The target is the thiamine biosynthesis protein ThiS from Chryseobacterium.

Target sequence: MELIINHTRKTFDVLPENLEALLAIELPGKRKGIAVALNNRIIPLSAWAETILSNNDSILIITATQGG

Starting minibinder sequence: SPNEPVDLSEIENAAKRLVALKGDPKAAERLIKKIIKKYKYHPNPFIFVEHFLRKRAKKSDKKTRRKILRVIRIFKRNLKKKGFGYLFNPNQ

Nothing here is measured in a lab: every structure and every effect is a computed prediction.

## Step 1

The binder's replacements are leucine 8 to alanine, isoleucine 47 to valine and phenylalanine 48 to leucine. Leu8 rests against target Ala37, Asn40 and Ile42, and Ile47 against target Gly33, Ala35, Ile62 and Ala64. Phe48 covers a nonpolar patch on the target's strands: Ala35, Val36, Ala37, Ile42, Leu60 and Ile62.

Computed against the starting design, the set is flat for binding, so the start remains the parent. Ala8 and Leu48 reach less of the target, but binder Asp7 gains a salt bridge to target Arg41, and binder Ser9 a backbone hydrogen bond to target Asn40. These polar gains may offset the lost packing.

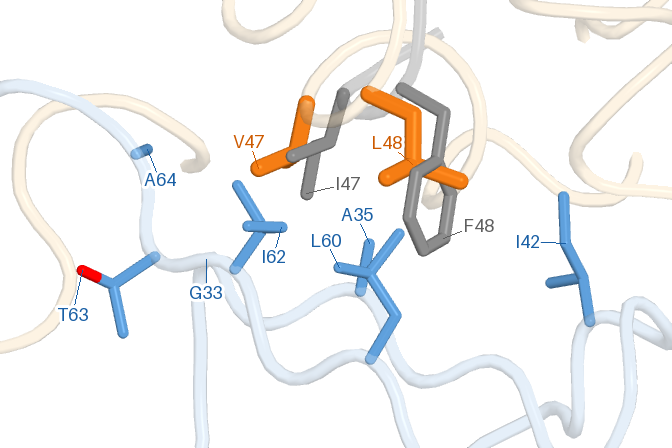
Isoleucine 47 to valine and phenylalanine 48 to leucine, with old side chains gray, new ones orange, and target residues including Ala35, Ile42 and Ile62 blue. Each close-up shows one of several predicted models, with close polar atoms joined by dashes; the discussion ignores those that don't recur across predictions.

## Step 2

This step changes leucine 8 to phenylalanine, histidine 51 to aspartate and phenylalanine 88 to isoleucine. Leu8 pairs its backbone with target Asn40, His51 touches target Ile62, and Phe88 touches target Ala64.

If these are introduced, binding is predicted to weaken greatly, and the parent stays. The variant cannot be placed reliably. A charge beside target Ile62 or crowding at binder position 8 could be responsible.

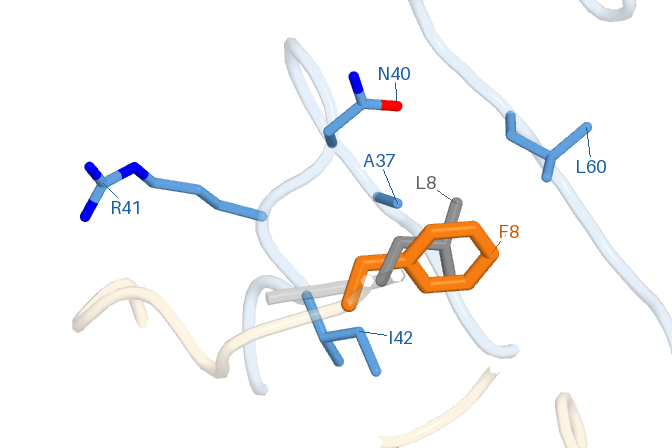
Leucine 8 to phenylalanine, laid onto the parent's pose near target Ala37, Asn40 and Ile42.

## Step 3

Leucine 8 to phenylalanine now comes with proline 45 to arginine and histidine 51 to phenylalanine. Leu8 and Pro45 both lean on target Ile42, and His51 on target Ile62.

Within the binder, these changes decrease predicted affinity and are dropped. The pose is uncertain, so contacts offer no explanation, though the ring at position 8 is a suspect shared with step 2.

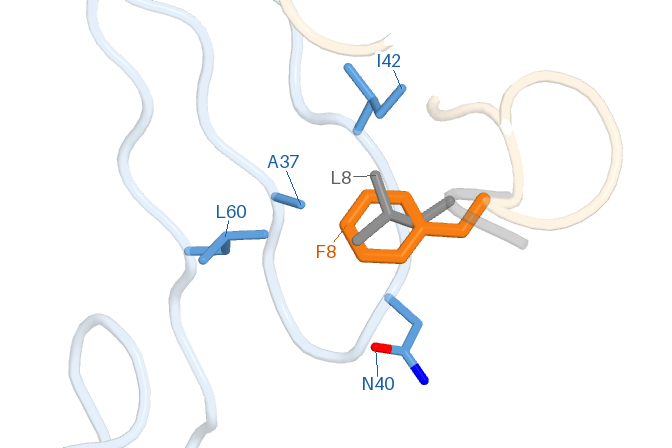
Leucine 8 to phenylalanine beside target Ala37, Asn40, Ile42 and Leu60.

## Step 4

The replacements are phenylalanine 48 to glutamate and proline 90 to glutamine. Phe48 spans the target's nonpolar patch, while Pro90 has no lasting contact.

What is modeled here appears to impair binding severely, and neither replacement is kept. No dependable pose emerges. The likely cost is putting a carboxylate, which needs water or polar partners, against hydrocarbon side chains.

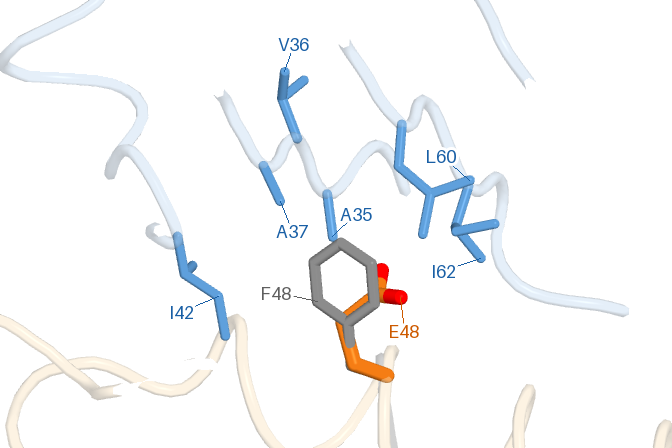
Phenylalanine 48 to glutamate, laid onto the parent's pose over target Ala35, Ala37, Ile42 and Ile62.

## Step 5

This step combines valine 6 to lysine, leucine 8 to phenylalanine and arginine 54 to methionine. Val6 touches target Ile42 and pairs backbones with it, as Leu8 does with target Asn40. Arg54 has no regular partner on the target.

Note on this set: it sharply weakens predicted affinity, and the parent stands. The binder's placement is unresolved. Larger side chains at positions 6 and 8 may disturb the backbone pairing.

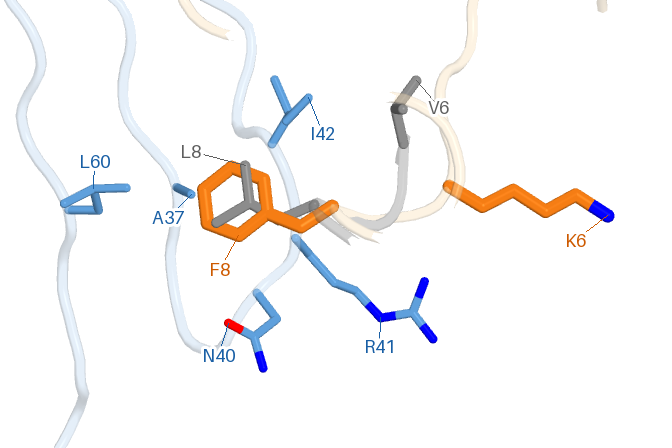
Leucine 8 to phenylalanine and valine 6 to lysine near target Asn40, Arg41 and Ile42.

## Step 6

The replacements are aspartate 7 to leucine and histidine 51 to tyrosine. Asp7, in a loop, only grazes target Asn40. His51, on the third helix, meets target Ile62.

Computed against the parent, the pair is positive for binding, and this variant becomes the parent. Tyr51 reaches target Leu60 as well as Ile62, while Leu7 brushes the target's Asn40 to Ile42 loop. Binder Leu8 and Ser9 gain hydrogen bonds to target Asn40. Wider coverage by the larger ring and a better seated loop may both contribute.

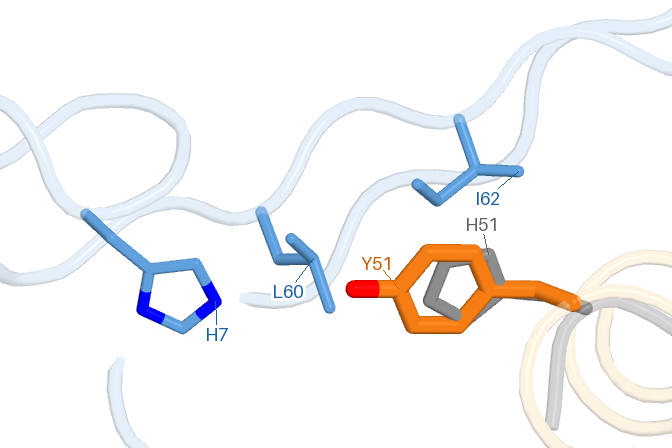
Histidine 51 to tyrosine with target His7, Leu60 and Ile62.

## Step 7

The same positions change again: leucine 7 to tyrosine and tyrosine 51 to threonine. Leu7 skims the target loop, and Tyr51 lies over target Leu60 and Ile62.

If both go into the binder, binding is expected to weaken greatly, so the parent is retained. Tyr7 settles against target Arg41, but Thr51 reaches only target Ile62, and binder Lys76 loses a hydrogen bond to the backbone of target Thr65. Threonine is probably too short to replace the ring, although Tyr7 may share the blame.

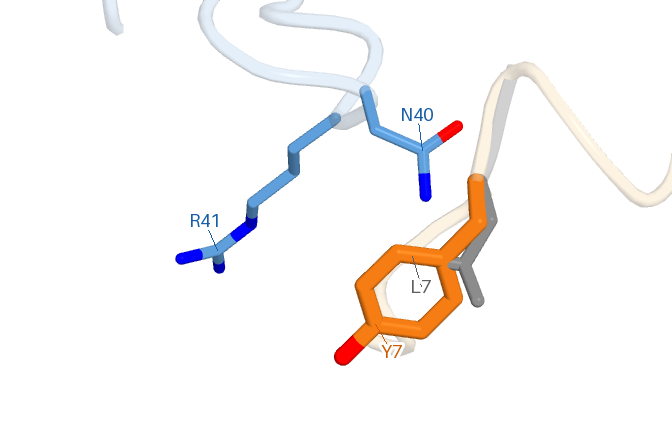
Leucine 7 to tyrosine beside target Asn40 and Arg41.

## Step 8

This step makes leucine 8 to phenylalanine, glutamate 50 to serine and lysine 76 to leucine. In this parent, Leu8 touches target Ala37, Asn40 and Leu60. Glu50 hydrogen bonds to target Thr65, and Lys76 to the target backbone at Thr65 and Gly67.

Together, the changes greatly decrease the binder's predicted affinity and are discarded. As with each earlier Phe8 variant, no trustworthy pose results. Leucine also cannot make lysine's side-chain hydrogen bonds, which may add to the loss.

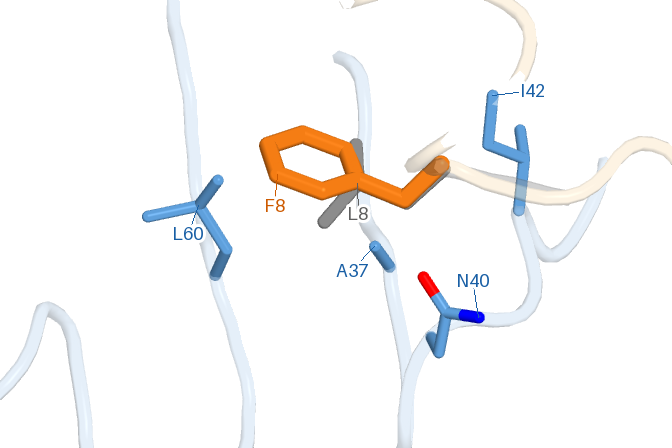
Leucine 8 to phenylalanine among target Ala37, Asn40, Ile42 and Leu60.

## Step 9

The replacements are valine 6 to glutamate, asparagine 44 to isoleucine and phenylalanine 48 to leucine. Val6 sits on target Ile42, Asn44 lightly meets target Ile34, Ala35, Pro44 and Leu45, and Phe48 covers the nonpolar patch.

The modeled combination appears to impair binding severely, leaving the parent in place. Its pose is unreliable. Since Leu48 is tolerated in step 1, suspicion falls on Glu6, Ile44 or the combination.

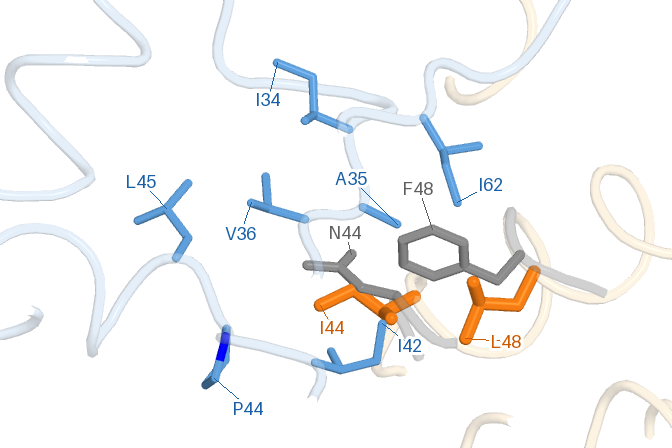
Phenylalanine 48 to leucine and asparagine 44 to isoleucine near target Ile34, Ala35, Ile42 and Leu45.

## Step 10

This step changes proline 45 to serine, isoleucine 47 to leucine and leucine 69 to lysine. Pro45 rests on target Ile42, and Ile47 on target Gly33, Ala35, Ile62 and Ala64. Leu69 makes no sustained contact.

Note on this set: it greatly improves predicted affinity and gives the new parent. Leu47 trades target Ile62 for Ile34, Ser45 only brushes target Ile42, and Lys69 stays off the interface. Binder Asn44 now packs against target Ala35, while binder Lys76 loses its bond to target Thr65. The third helix may sit better on the strands, but no single replacement can be credited.

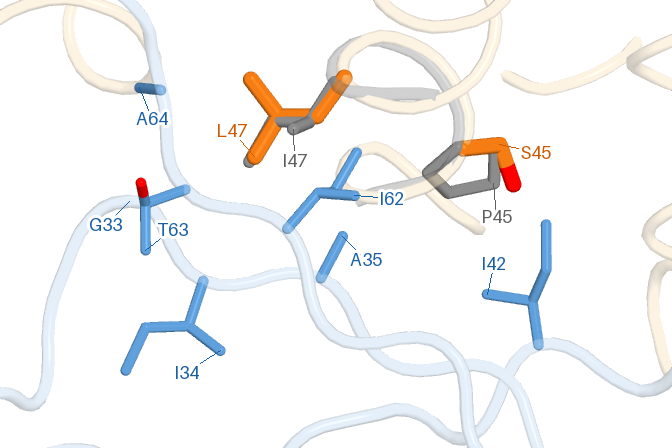
Isoleucine 47 to leucine and proline 45 to serine with target Gly33, Ile34, Ala35 and Ile42.

## Step 11

The replacements are serine 9 to threonine and lysine 55 to histidine. Ser9 hydrogen bonds to target Asn40 through both backbone and side chain. Lys55 has no stable contact.

Computed against the parent, the pair is flat for binding and is not carried forward. Thr9 keeps both bonds and adds packing against target Asn40, so the retained hydroxyl probably does the same job.

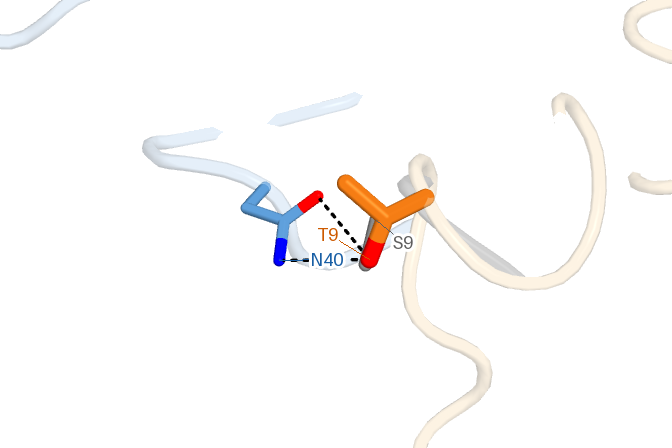
Serine 9 to threonine beside target Asn40.

## Step 12

This step combines phenylalanine 48 to tryptophan, phenylalanine 88 to tyrosine and glutamine 92 to proline. Phe48 occupies the nonpolar patch, Phe88 grazes target Ala64 and Thr65, and Gln92 grazes target Lys32.

If these are introduced, binding is predicted to weaken, so the parent holds. Trp48 covers the same patch, Tyr88 meets target Ala64, and Pro92 has no lasting contact. However, binder Asn44 loses its packing against target Ala35, and binder Leu47 leaves target Gly33 and Ala64. The bulkier indole may prop the helix away.

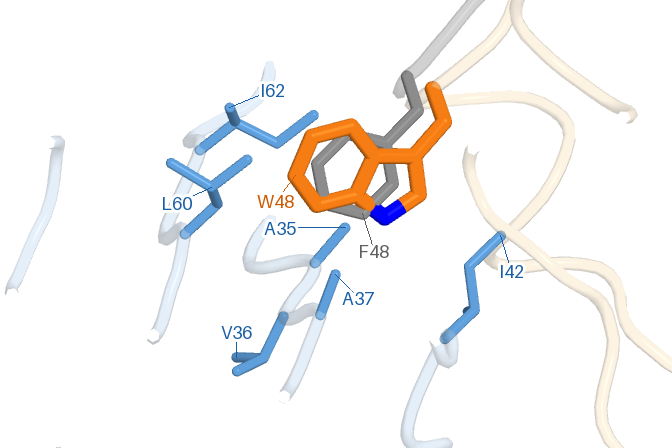
Phenylalanine 48 to tryptophan over target Ala35, Ile42, Leu60 and Ile62.

## Step 13

The replacements are valine 6 to leucine, leucine 8 to asparagine and glutamate 50 to lysine. Val6 and Leu8 pair backbones with target Ile42 and Asn40, respectively, and Glu50 bonds to target Thr65.

Within the binder, these changes decrease computed affinity by a large margin and are set aside. Both backbone pairings disappear. Leu6 shifts to target Arg41, Asn8 holds only target Asn40, and Lys50 just reaches target Gly68. The binder's N-terminal segment seems to slip along the target loop.

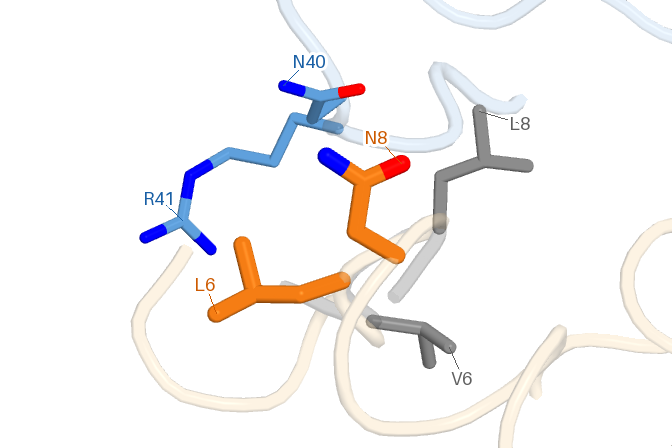
Leucine 8 to asparagine and valine 6 to leucine near target Asn40 and Arg41, with the parent laid onto the new pose.

## Step 14

This step makes serine 9 to arginine, asparagine 44 to histidine and phenylalanine 48 to aspartate. Ser9 bonds to target Asn40, Asn44 bonds to the backbone of target Ile34, and Phe48 lies on the nonpolar patch.

What is modeled appears to impair binding heavily, and the parent is unchanged. No clear pose is found. As in step 4, an acid facing the nonpolar patch is a plausible cause.

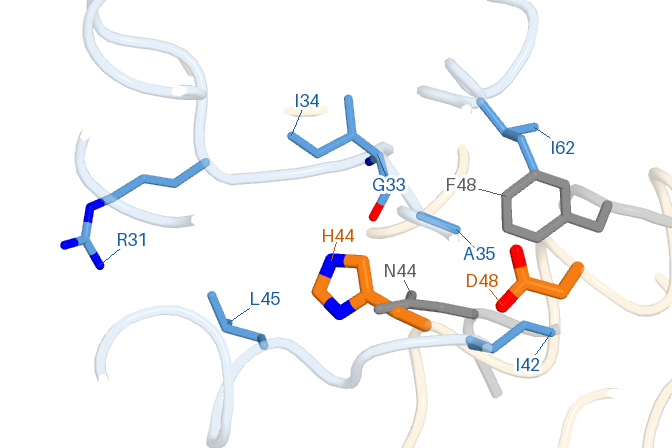
Phenylalanine 48 to aspartate and asparagine 44 to histidine near target Ile34, Ala35, Ile42 and Ile62.

## Step 15

The replacements are serine 45 to tryptophan and phenylalanine 48 to methionine. Ser45 skims target Ile42, part of the patch under Phe48.

Note on this pair: it strongly weakens predicted affinity and is not kept. Trp45 presses on target Ile42, Met48 misses target Leu60, and binder Leu7, Ile11 and Asn44 gain packing. The contacts do not explain so large a drop.

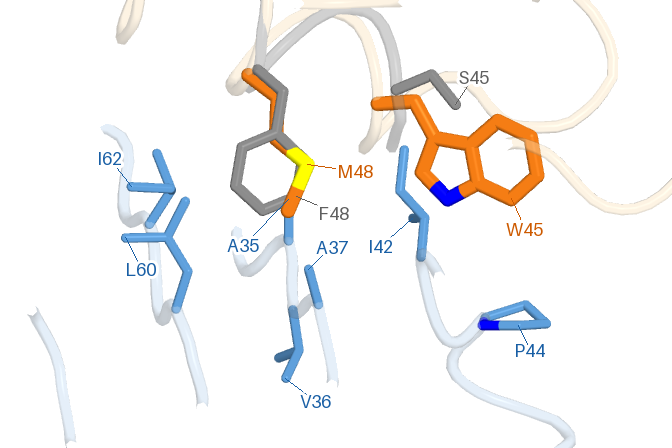
Phenylalanine 48 to methionine and serine 45 to tryptophan with target Ile42, Pro44, Leu60 and Ile62.

## Step 16

This step changes phenylalanine 48 to tyrosine, glutamate 50 to glutamine and lysine 76 to alanine. Phe48 covers the patch, Glu50 bonds to target Thr65, and Lys76 brushes target Thr65 and Gly68.

Computed against the parent, the set is negative for binding and is dropped. Tyr48 keeps the packing and adds hydrogen bonds to the target backbone, but Gln50 and Ala76 have no regular contacts, and binder Leu47 leaves target Gly33. The new bonds may not repay burying a hydroxyl and losing the link to target Thr65.

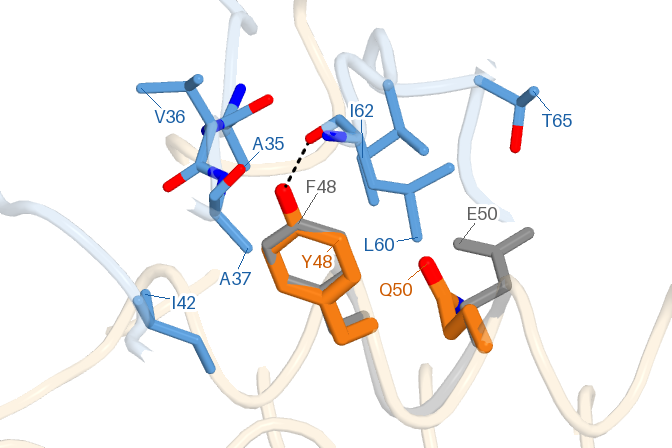
Phenylalanine 48 to tyrosine and glutamate 50 to glutamine with target Ala35, Ala37, Leu60 and Thr65.

## Step 17

The replacements are leucine 7 to glycine and leucine 47 to phenylalanine. Leu7 lightly meets the target loop, and Leu47 lies against target Gly33, Ile34, Ala35 and Ala64.

If the pair is introduced, binding is expected to weaken, and the parent stays. Phe47 misses target Ile34. Binder Gln92 gains packing against target Lys32, but binder Leu8 and Ser9 lose hydrogen bonds to target Asn40. Glycine's flexibility may loosen that segment.

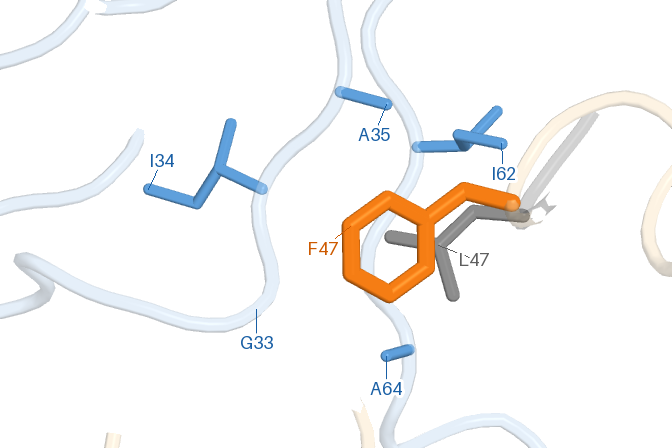
Leucine 47 to phenylalanine beside target Gly33, Ile34, Ala35 and Ala64.

## Step 18

This step combines serine 9 to alanine, glutamate 50 to aspartate and arginine 65 to alanine. Ser9 bonds to target Asn40 and Glu50 to target Thr65, while binder Arg65 has no persistent contact.

Within the binder, these changes leave predicted affinity about the same, and the parent is retained. Ala9 keeps its backbone bond, and Asp50 still bonds to target Thr65, joined by binder Arg54. Binder Asn44 loses packing against target Ala35. The hydroxyl at position 9 seems dispensable in this setting.

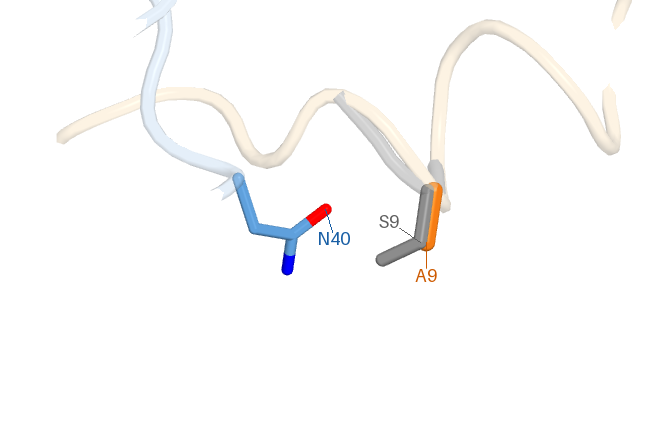
Serine 9 to alanine beside target Asn40.

## The resulting design

The best design is the parent from step 10, predicted to bind far better than the start, with a confidently modeled interface. It carries aspartate 7 to leucine, proline 45 to serine, isoleucine 47 to leucine, histidine 51 to tyrosine and leucine 69 to lysine.

Final sequence: SPNEPVLLSEIENAAKRLVALKGDPKAAERLIKKIIKKYKYHPNSFLFVEYFLRKRAKKSDKKTRRKIKRVIRIFKRNLKKKGFGYLFNPNQ

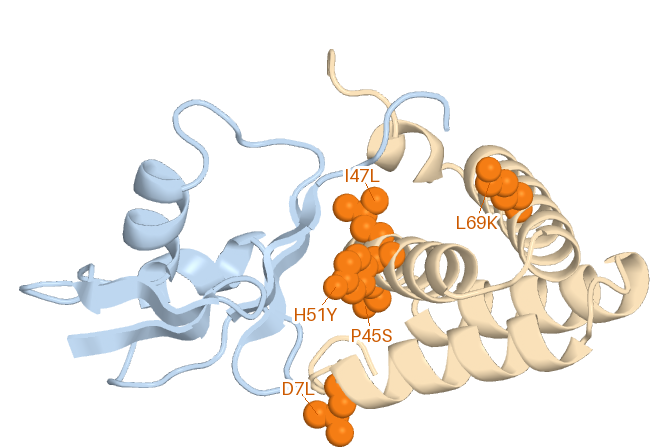
The whole final complex, with the target pale blue, the binder pale orange, and side chains that differ from the start as orange spheres.

## What the predictions favor

Every step changes several residues, so preferences at single positions are inferences. The predictions favor a helix laying nonpolar side chains across the target's strands. Binder Phe48 sits at the center, with Leu47 over target Gly33 to Ala35 and the Tyr51 ring over target Leu60 and Ile62. Nearby, they favor a small residue at binder position 45 and Asn44 bonded to the backbone of target Ile34.

A second anchor is backbone pairing with the target's Asn40 to Ile42 loop, supported by the aliphatic binder residues Val6 and Leu8. Binder position 9 accepts serine, threonine or alanine. At the rim, glutamate or aspartate at binder position 50 keeps a hydrogen bond to target Thr65.

The predictions disfavor binders with an acid at position 48. Variants with tryptophan, tyrosine or methionine there also fall behind, and leucine at best breaks even. Other choices to avoid are phenylalanine or asparagine at 8, a charge at 6, glycine at 7, bulky residues at 45, and short polar side chains at 51.